User: What is the target?

Advisor: It is a thioredoxin from Fusicatenibacter, a member of a family of small redox proteins. The binder is a nanobody, numbered sequentially along its chain rather than by an antibody scheme. All structures and outcomes here are computed, not measured.

User: Here is the target: MVEKILDTEIEEKVLKADHPVILDFWNQGCGPCQALGPVLEELSEEEKDIKFYSIRIDEGKEAVKRFRVMAAPTLLFIKGGTVKKKTIGFRSKESIAAVIEEQLRA

And the starting nanobody: EVQLQESGGGLVQAGGSLRLSCAASGSSISTKFMGWYRQAPGKQREVVAVINDDGETAYVDSVKGRFTISRDNAKNTVYLQMNSLKPEDTAVYYCNVERLSPLGKDEWGKGTLVTVSS

Computed backbone of the complex, before any changes:
Amino acid sequence: MVEKILDTEIEEKVLKADHPVILDFWNQGCGPCQALGPVLEELSEEEKDIKFYSIRIDEGKEAVKRFRVMAAPTLLFIKGGTVKKKTIGFRSKESIAAVIEEQLRA
Amino acid sequence: EVQLQESGGGLVQAGGSLRLSCAASGSSISTKFMGWYRQAPGKQREVVAVINDDGETAYVDSVKGRFTISRDNAKNTVYLQMNSLKPEDTAVYYCNVERLSPLGKDEWGKGTLVTVSS
Repeated sequence: MVEKILDTEIEEKVLKADHPVILDFWNQGCGPCQALGPVLEELSEEEKDIKFYSIRIDEGKEAVKRFRVMAAPTLLFIKGGTVKKKTIGFRSKESIAAVIEEQLRA
Repeated sequence: EVQLQESGGGLVQAGGSLRLSCAASGSSISTKFMGWYRQAPGKQREVVAVINDDGETAYVDSVKGRFTISRDNAKNTVYLQMNSLKPEDTAVYYCNVERLSPLGKDEWGKGTLVTVSS
């Protein structure tokens, strides 16, 4: 399940987490975001050791500033409080799975 | 760390074009998130364009369709192609390696001046 989070939850749930995190920045009315949502839900059910969060850009202005998010969708792949990869735009399930293997499991 | 040196700035008439280069040394930029920023006189430095290690890009609205960021990892260099230049594009342009951790620090070039005359 991709869990919606707020600006105020980033420190505890994302930066201080003991497990890998994928954070999806999205916006209403964004076609590529709508395509990406189901892909992330599928991966979240398969990758049980990874926490998947979403944050809506207009509701997460501090996180947007902190991570310099310039476009929706943007994915952050985070392990040990460090952003391992930042992607812009739609990505297939296979592409995201490859990033998980290369950046979050290696 | 990485050292960044911009070049290609100068004086150009409105409607003209310039290509900026950012040569990196000290380490490879192939895995790094790169960007161009600019600072006009009396204003804060602002982002212009970013490019990730896979070549995905984003632009500030005021330059979309006019500016193109690109990278050549073999030359350890990032470019900014600036077309249809306007006087409001006048600024010092800085190359940037973005921090990937909130606790890390960006690396910045020394800047190159672009002046667009009306």

Where do they meet?

Advisor: The site centers on the target's strand from Thr82 to Ile88, with nearby Phe67, Arg68, Met70, Ala71 and Arg91. It mixes positive charges with exposed hydrophobic side chains. The nanobody approaches with its three binding loops, CDR1 to CDR3, and some framework. Each variant is compared with the incumbent, the best design so far.

User: What happens with phenylalanine 33 to valine and alanine 58 to glycine in the nanobody?

Advisor: The variant is predicted to bind worse. Phe33 in CDR1 lies against the target's Lys86 and Ile88, while Ala58 in CDR2 grazes Met70, Ala71 and Ile88. The smaller replacements only brush the target's Pro32, Ala35 and Phe90, in a different pose. Lost hydrophobic surface is a plausible cause.

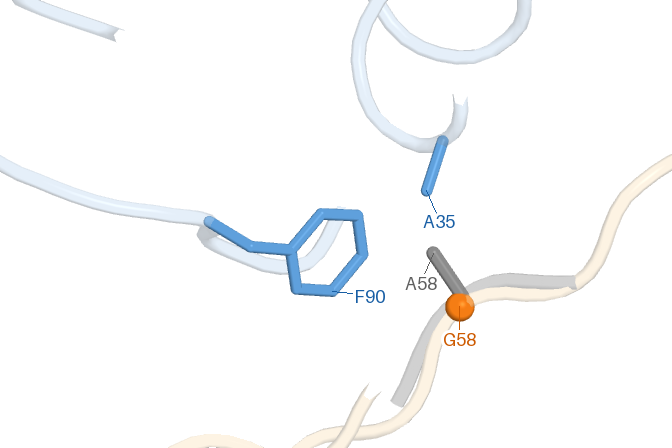
Alanine 58 to glycine near the target's Ala35 and Phe90, with the old binder laid onto the new pose, the old side chain gray, the new residue orange and target residues blue. Each close-up shows one of several predicted models, with close polar atoms joined by dashes; some don't hold up in repeat predictions, and the text doesn't count them.

User: And lysine 32 to leucine with serine 101 to alanine?

Advisor: This pair is predicted to bind better and becomes the incumbent. Position 32 in CDR1 has no stable contact either way. In CDR3, Ala101 adds the target's Val83 to light touches on Gly81 and Thr82, and the binder's Arg99 no longer sits near the target's Arg68. Less repulsion at a positive site may help, as may removing the lysine's charge.

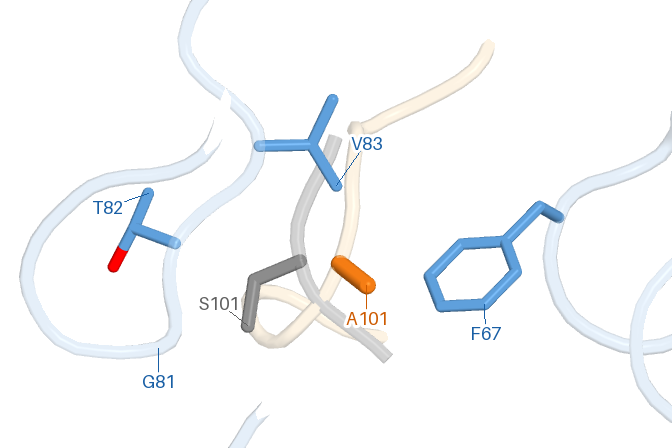
Serine 101 to alanine beside the target's Phe67, Gly81, Thr82 and Val83.

User: What about threonine 31 to aspartate and glutamate 56 to aspartate?

Advisor: The variant is predicted to bind better, so both edits carry forward. Position 31 stays out of steady contact. Like the glutamate, Asp56 in CDR2 packs against the target's Ile88, hydrogen-bonds to its backbone and forms a salt bridge with Arg91. These unchanged contacts don't explain the gain, though extra negative charge may suit the site.

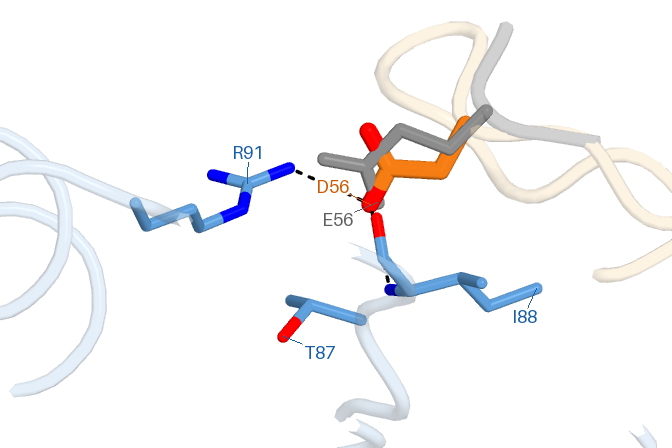
Glutamate 56 to aspartate with the target's Thr87, Ile88 and Arg91.

User: Threonine 57 to phenylalanine, together with aspartate 106 to tryptophan?

Advisor: That is predicted to bind far worse. In the incumbent, Thr57 skims the target's Ile88, and Asp106 in CDR3 pairs with its Arg68. The variant cannot be placed reliably, so the added bulk and the lost charge are both only suspects.

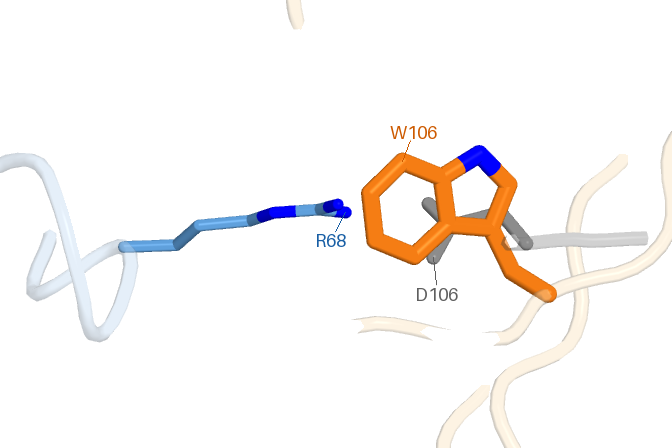
Aspartate 106 to tryptophan near the target's Arg68, with the variant laid onto the earlier pose.

User: How do alanine 101 to proline and proline 102 to threonine fare?

Advisor: They are predicted to bind much worse. Ala101 rests on the target's Thr82, and Pro102 by now has no steady partner. Afterward, Pro101 meets the target's Phe67 instead, and Thr102 brushes Gly81 through Val83. Proline restricts the backbone, so moving it probably reshapes CDR3.

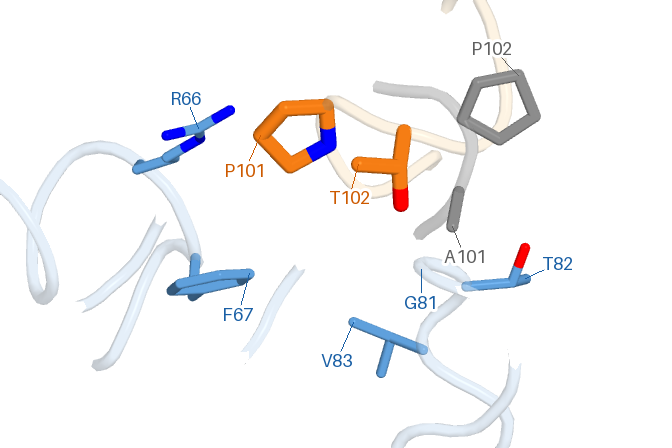
Alanine 101 to proline and proline 102 to threonine near the target's Phe67, Thr82 and Val83, with the old binder laid onto the new pose.

User: And proline 102 to aspartate with leucine 103 to asparagine?

Advisor: This variant is predicted to bind better and takes over as the incumbent. Neither position holds a lasting contact before or after, so the contacts offer no explanation. Polar residues may suit an exposed stretch of loop, and the aspartate adds negative charge near a positive surface.

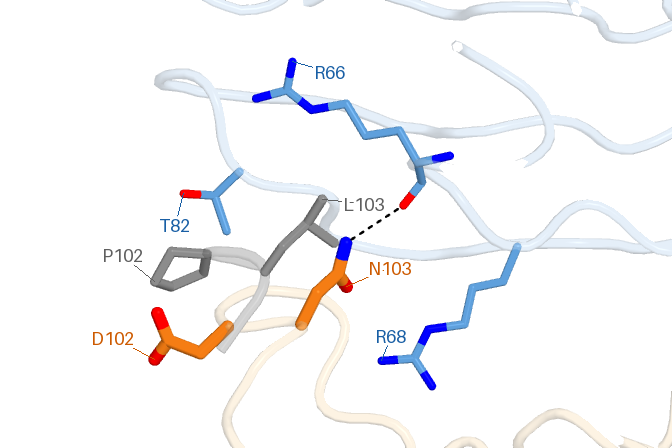
Proline 102 to aspartate and leucine 103 to asparagine, with the target's Arg66, Arg68 and Thr82.

User: What about phenylalanine 33 to valine with aspartate 56 to glutamate?

Advisor: The variant is predicted to bind far worse, and no dependable pose emerges. Both original residues lean on the target's Ile88, with Phe33 also covering Lys86 and Asp56 reaching Arg91. Glutamate makes the same contacts as Asp56 in earlier designs, which points suspicion at the missing ring without proving it.

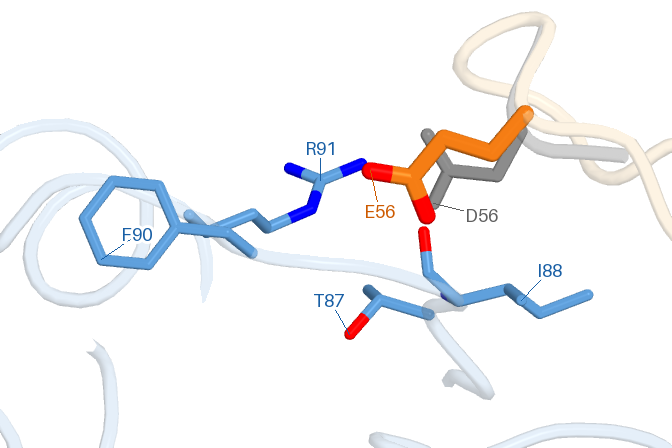
Aspartate 56 to glutamate near the target's Ile88 and Arg91, with the variant laid onto the earlier pose.

User: Asparagine 52 to glutamine and alanine 58 to phenylalanine?

Advisor: Together they are predicted to bind much worse. Asn52 in CDR2 hydrogen-bonds to the backbone of the target's Lys86, whereas the longer Gln52 bonds to that of Ile88. Ala58 now nestles against the target's Met70 and Ile88, but Phe58 meets Ala71, Ile88 and Gly89. The binder's Tyr37 replaces Val50 against Met70, and Asp56 loses its backbone bond. The larger residues seem to disturb a close fit.

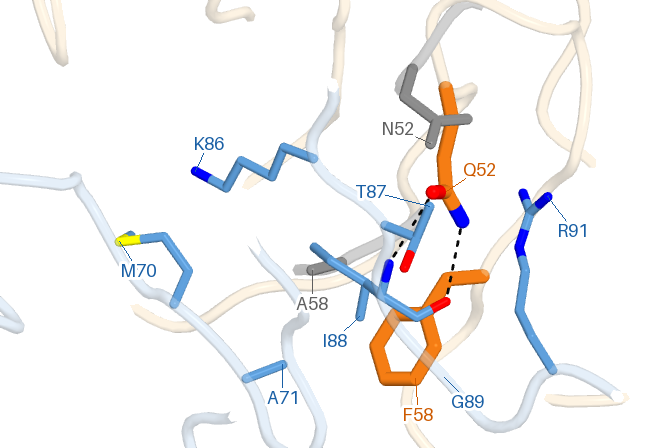
Asparagine 52 to glutamine and alanine 58 to phenylalanine, with the target's Met70, Ala71, Lys86 and Ile88.

User: What of leucine 100 to tyrosine and alanine 101 to tyrosine?

Advisor: This pair is predicted to bind far worse. Leu100 in CDR3 sits against the target's Val83, Lys85 and Lys86, where lysine stems can offer nonpolar surface. Tyr100 moves to the target's Phe67 as the pose shifts, while Tyr101, like the alanine, only grazes Thr82 and Val83. The leucine's place may be too tight for a ring.

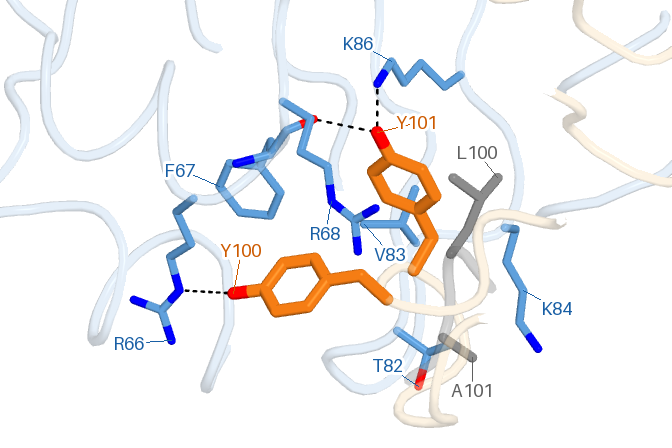
Leucine 100 to tyrosine and alanine 101 to tyrosine, with the target's Phe67, Thr82, Val83 and Lys86.

User: Suppose the edits are aspartate 56 to glycine and alanine 58 to glycine.

Advisor: Then the nanobody is predicted to bind far worse. Gly56 loses the hydrogen bond to the target's Ile88 and the salt bridge to Arg91, and Gly58 no longer reaches Met70. The binder's Asn52 and Asp54 also let go of Lys86 and Lys85, though its Tyr37 gains a bond to Arg68. Two glycines probably loosen CDR2 as well as removing contacts.

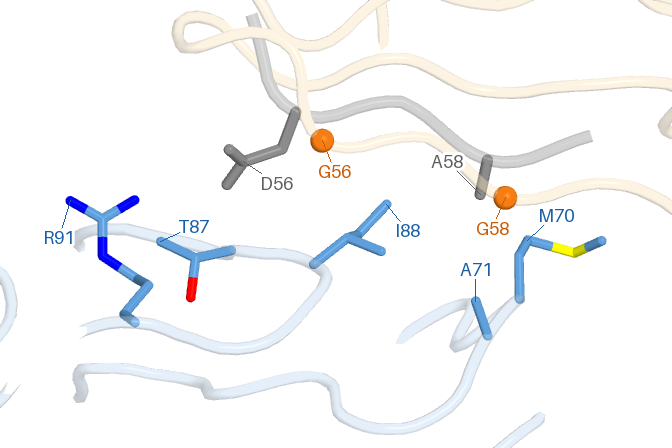
Aspartate 56 to glycine and alanine 58 to glycine, with the target's Met70, Ile88 and Arg91.

User: And aspartate 53 to serine with aspartate 54 to leucine?

Advisor: The variant is predicted to bind worse. Both CDR2 aspartates form salt bridges with the target's Lys85, and Asp54 also engages Arg91. Neither neutral replacement finds a steady partner, and the nanobody docks differently, suggesting that these charges help orient it.

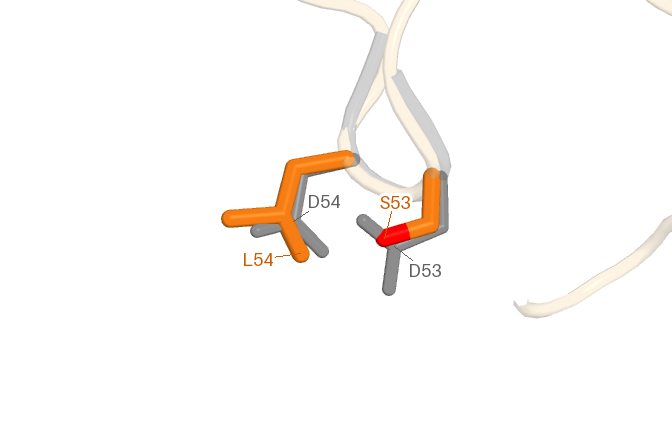
Aspartate 53 to serine and aspartate 54 to leucine, with the old binder laid onto the new pose and no target residue close enough to draw.

User: How about glutamate 98 to aspartate and aspartate 106 to glutamine?

Advisor: This is predicted to bind about as well as the incumbent, which stays. Glu98 in CDR3 bridges the target's Arg68 and Lys86, while the shorter Asp98 reaches only Arg68. Gln106 trades the salt bridge with that arginine for a hydrogen bond and packing. Keeping one acid and one polar partner on it appears to be enough.

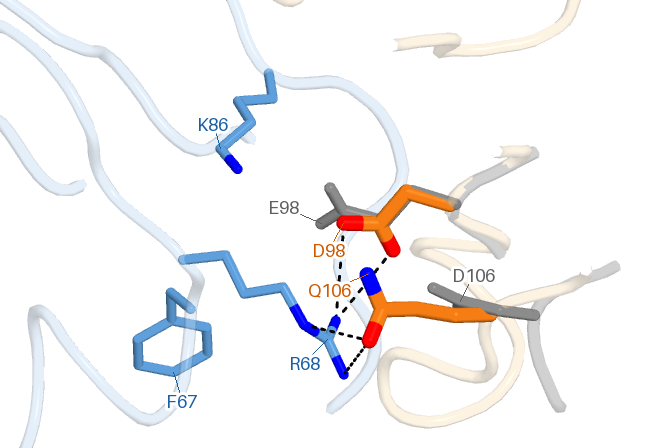
Glutamate 98 to aspartate and aspartate 106 to glutamine, with the target's Arg68 and Lys86.

User: Valine 50 to isoleucine, plus alanine 58 to serine?

Advisor: The result is predicted to bind much worse. Both original CDR2 residues touch the target's Met70. In a shifted pose, Ile50 just brushes the target's Lys86 and Ile88, and Ser58 meets Thr87 and bonds to the Ile88 backbone. The binder's Phe33 loses its packing, Asn52 loses its hydrogen bond, and Asp54 approaches the like charge of the target's Glu102. This patch seems sensitive to small changes in size or polarity.

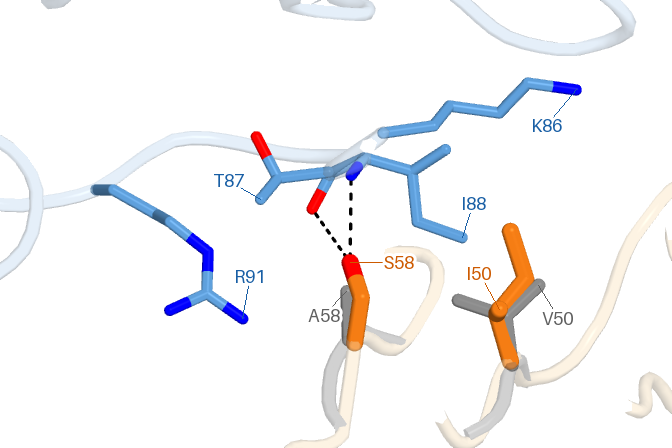
Valine 50 to isoleucine and alanine 58 to serine near the target's Lys86, Thr87 and Ile88, with the old binder laid onto the new pose.

User: What do alanine 101 to serine and asparagine 103 to leucine do?

Advisor: They leave predicted binding essentially unchanged and are not kept. Ser101 turns light touches into packing on the target's Thr82 and a hydrogen bond to the Val83 backbone. Leu103 grazes the target's Arg66 and Arg68, where the asparagine has no stable contact. Extra contacts at this edge evidently need not bring a gain.

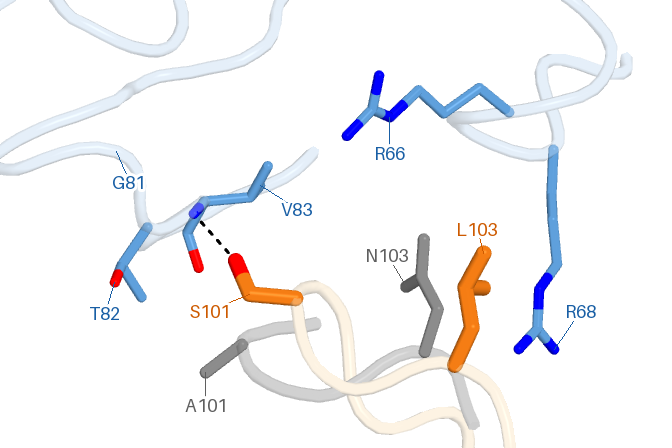
Alanine 101 to serine and asparagine 103 to leucine, with the target's Arg66, Arg68, Thr82 and Val83.

User: And aspartate 54 to glutamate with alanine 101 to valine?

Advisor: The variant is predicted to bind far worse. The pose changes, Glu54 misses the aspartate's partners, the target's Lys85 and Arg91, and Val101 leaves Thr82 and Val83 for the target's Asp58. Charge is preserved, so length or branching is the likelier problem.

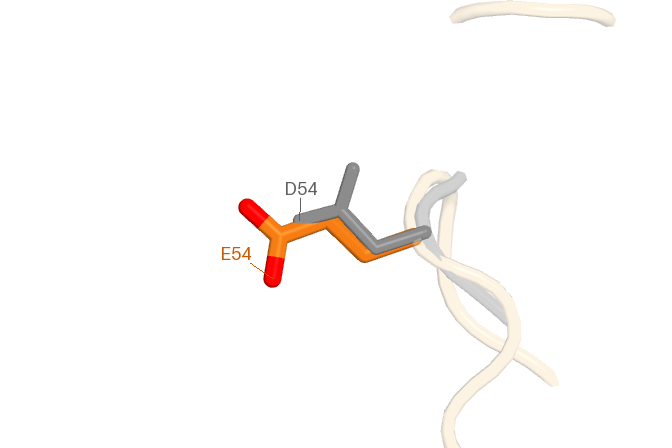
Aspartate 54 to glutamate, with the old binder laid onto the new pose and no target residue within drawing range.

User: Leucine 100 to phenylalanine and aspartate 106 to asparagine?

Advisor: These are predicted to bind much worse. Phe100 abandons the leucine's place on the strand for the target's Ile57, Val69, Met70 and Ala71 in another pose, and Asn106 loses Arg68. As with tyrosine, a ring at 100 accompanies displacement, though the lost salt bridge may contribute.

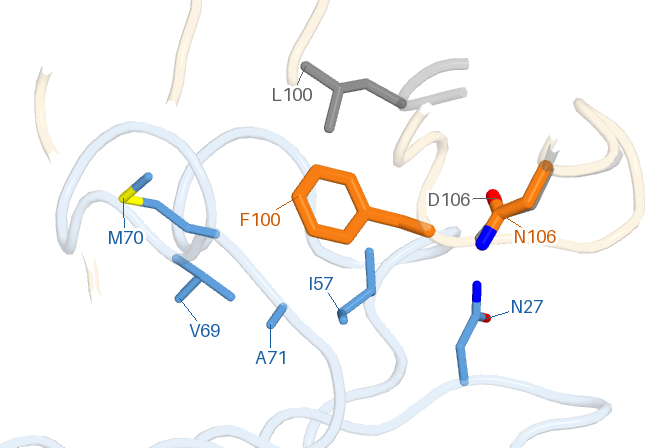
Leucine 100 to phenylalanine and aspartate 106 to asparagine, with the target's Ile57, Val69, Met70 and Ala71 and the old binder laid onto the new pose.

User: What about aspartate 53 to serine and aspartate 56 to glutamate?

Advisor: This pair is predicted to bind far worse. Ser53 replaces the salt bridge to the target's Lys85 with a hydrogen bond, Glu56 keeps its predecessor's contacts, and the binder's Asp54 stops packing against Arg91. The lost charge may matter, but these modest changes don't fully explain so large a drop.

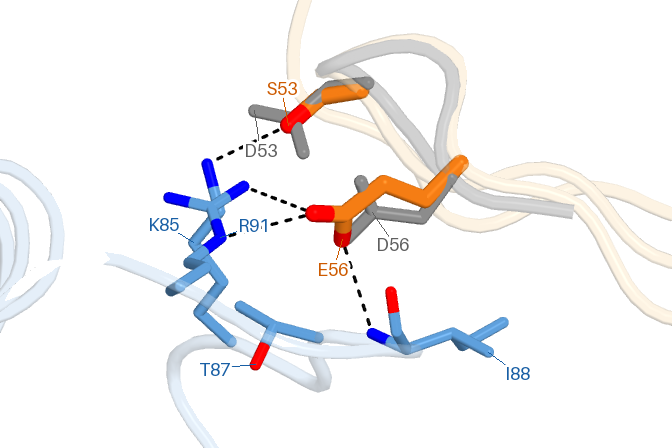
Aspartate 53 to serine and aspartate 56 to glutamate, with the target's Lys85, Ile88 and Arg91.

User: And aspartate 53 to serine with aspartate 106 to glycine?

Advisor: It is predicted to bind far worse, with no trustworthy pose. The edits remove acids that pair with the target's Lys85 and Arg68, plausibly weakening the hold of CDR2 and CDR3 at once.

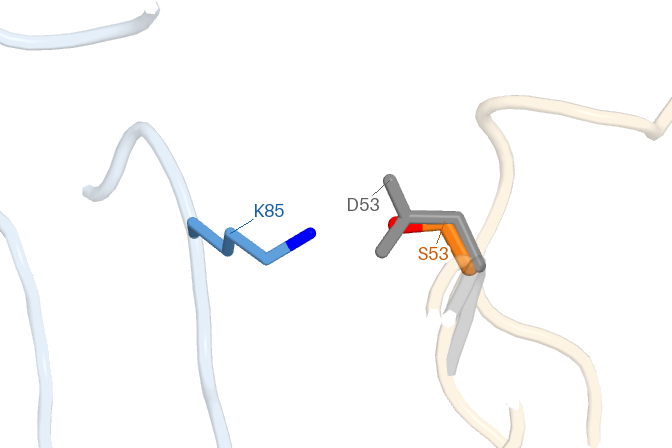
Aspartate 53 to serine near the target's Lys85, with the variant laid onto the earlier pose.

User: How does aspartate 54 to glutamate fare with aspartate 56 to serine?

Advisor: The variant is predicted to bind much worse. Glu54 keeps the salt bridges to the target's Lys85 and Arg91 but not the packing on Arg91. Ser56 retains only a faint touch on Ile88, and the binder's Asn52 loses its bond to Lys86. As in the glycine variant, losing the acid at 56 seems to unsettle neighboring contacts.

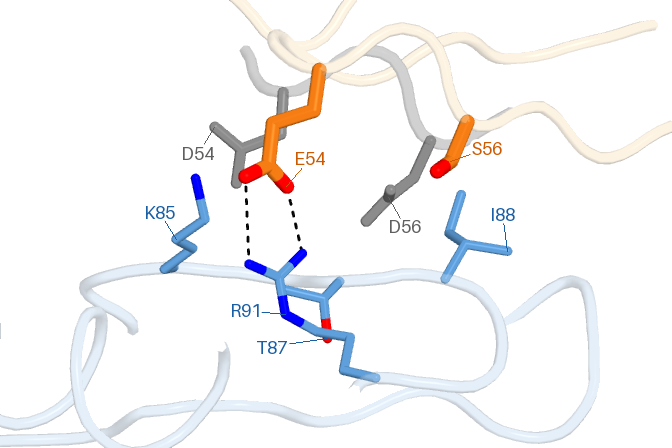
Aspartate 54 to glutamate and aspartate 56 to serine, with the target's Lys85, Ile88 and Arg91.

User: Which design comes out best overall?

Advisor: The one carrying Asp31, Leu32, Asp56, Ala101, Asp102 and Asn103. It is predicted to bind far better than the start, with a confidently modelled interface.

Its sequence is: EVQLQESGGGLVQAGGSLRLSCAASGSSISDLFMGWYRQAPGKQREVVAVINDDGDTAYVDSVKGRFTISRDNAKNTVYLQMNSLKPEDTAVYYCNVERLADNGKDEWGKGTLVTVSS

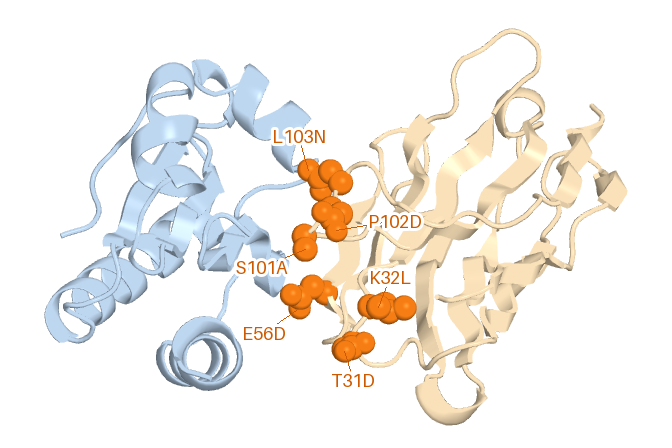
The final complex, with the target pale blue, the binder pale orange and side chains that differ from the start as orange spheres.

User: So what does this target want from a binder?

Advisor: The predictions favor acids facing its positive residues: the binder's Asp53 and Asp54 at Lys85, Asp54 and Asp56 at Arg91, and Glu98 and Asp106 at Arg68, where some substitution is tolerated. The binder's Asn52 and Asp56 also hydrogen-bond to the target strand's backbone.

They favor closely sized nonpolar side chains too: the binder's Phe33 on Lys86 and Ile88, Val47, Val50 and Ala58 around Met70, and Leu100 against Val83, Lys85 and Lys86. Position 101 does best with alanine or serine. The predicted gains come with few new contacts and a more negative charge overall.

They disfavor neutralizing or lengthening the CDR2 aspartates, shrinking Phe33, replacing Ala58, and putting rings at 100 or 101. Since every edit comes paired with another, each preference for a single position remains an inference.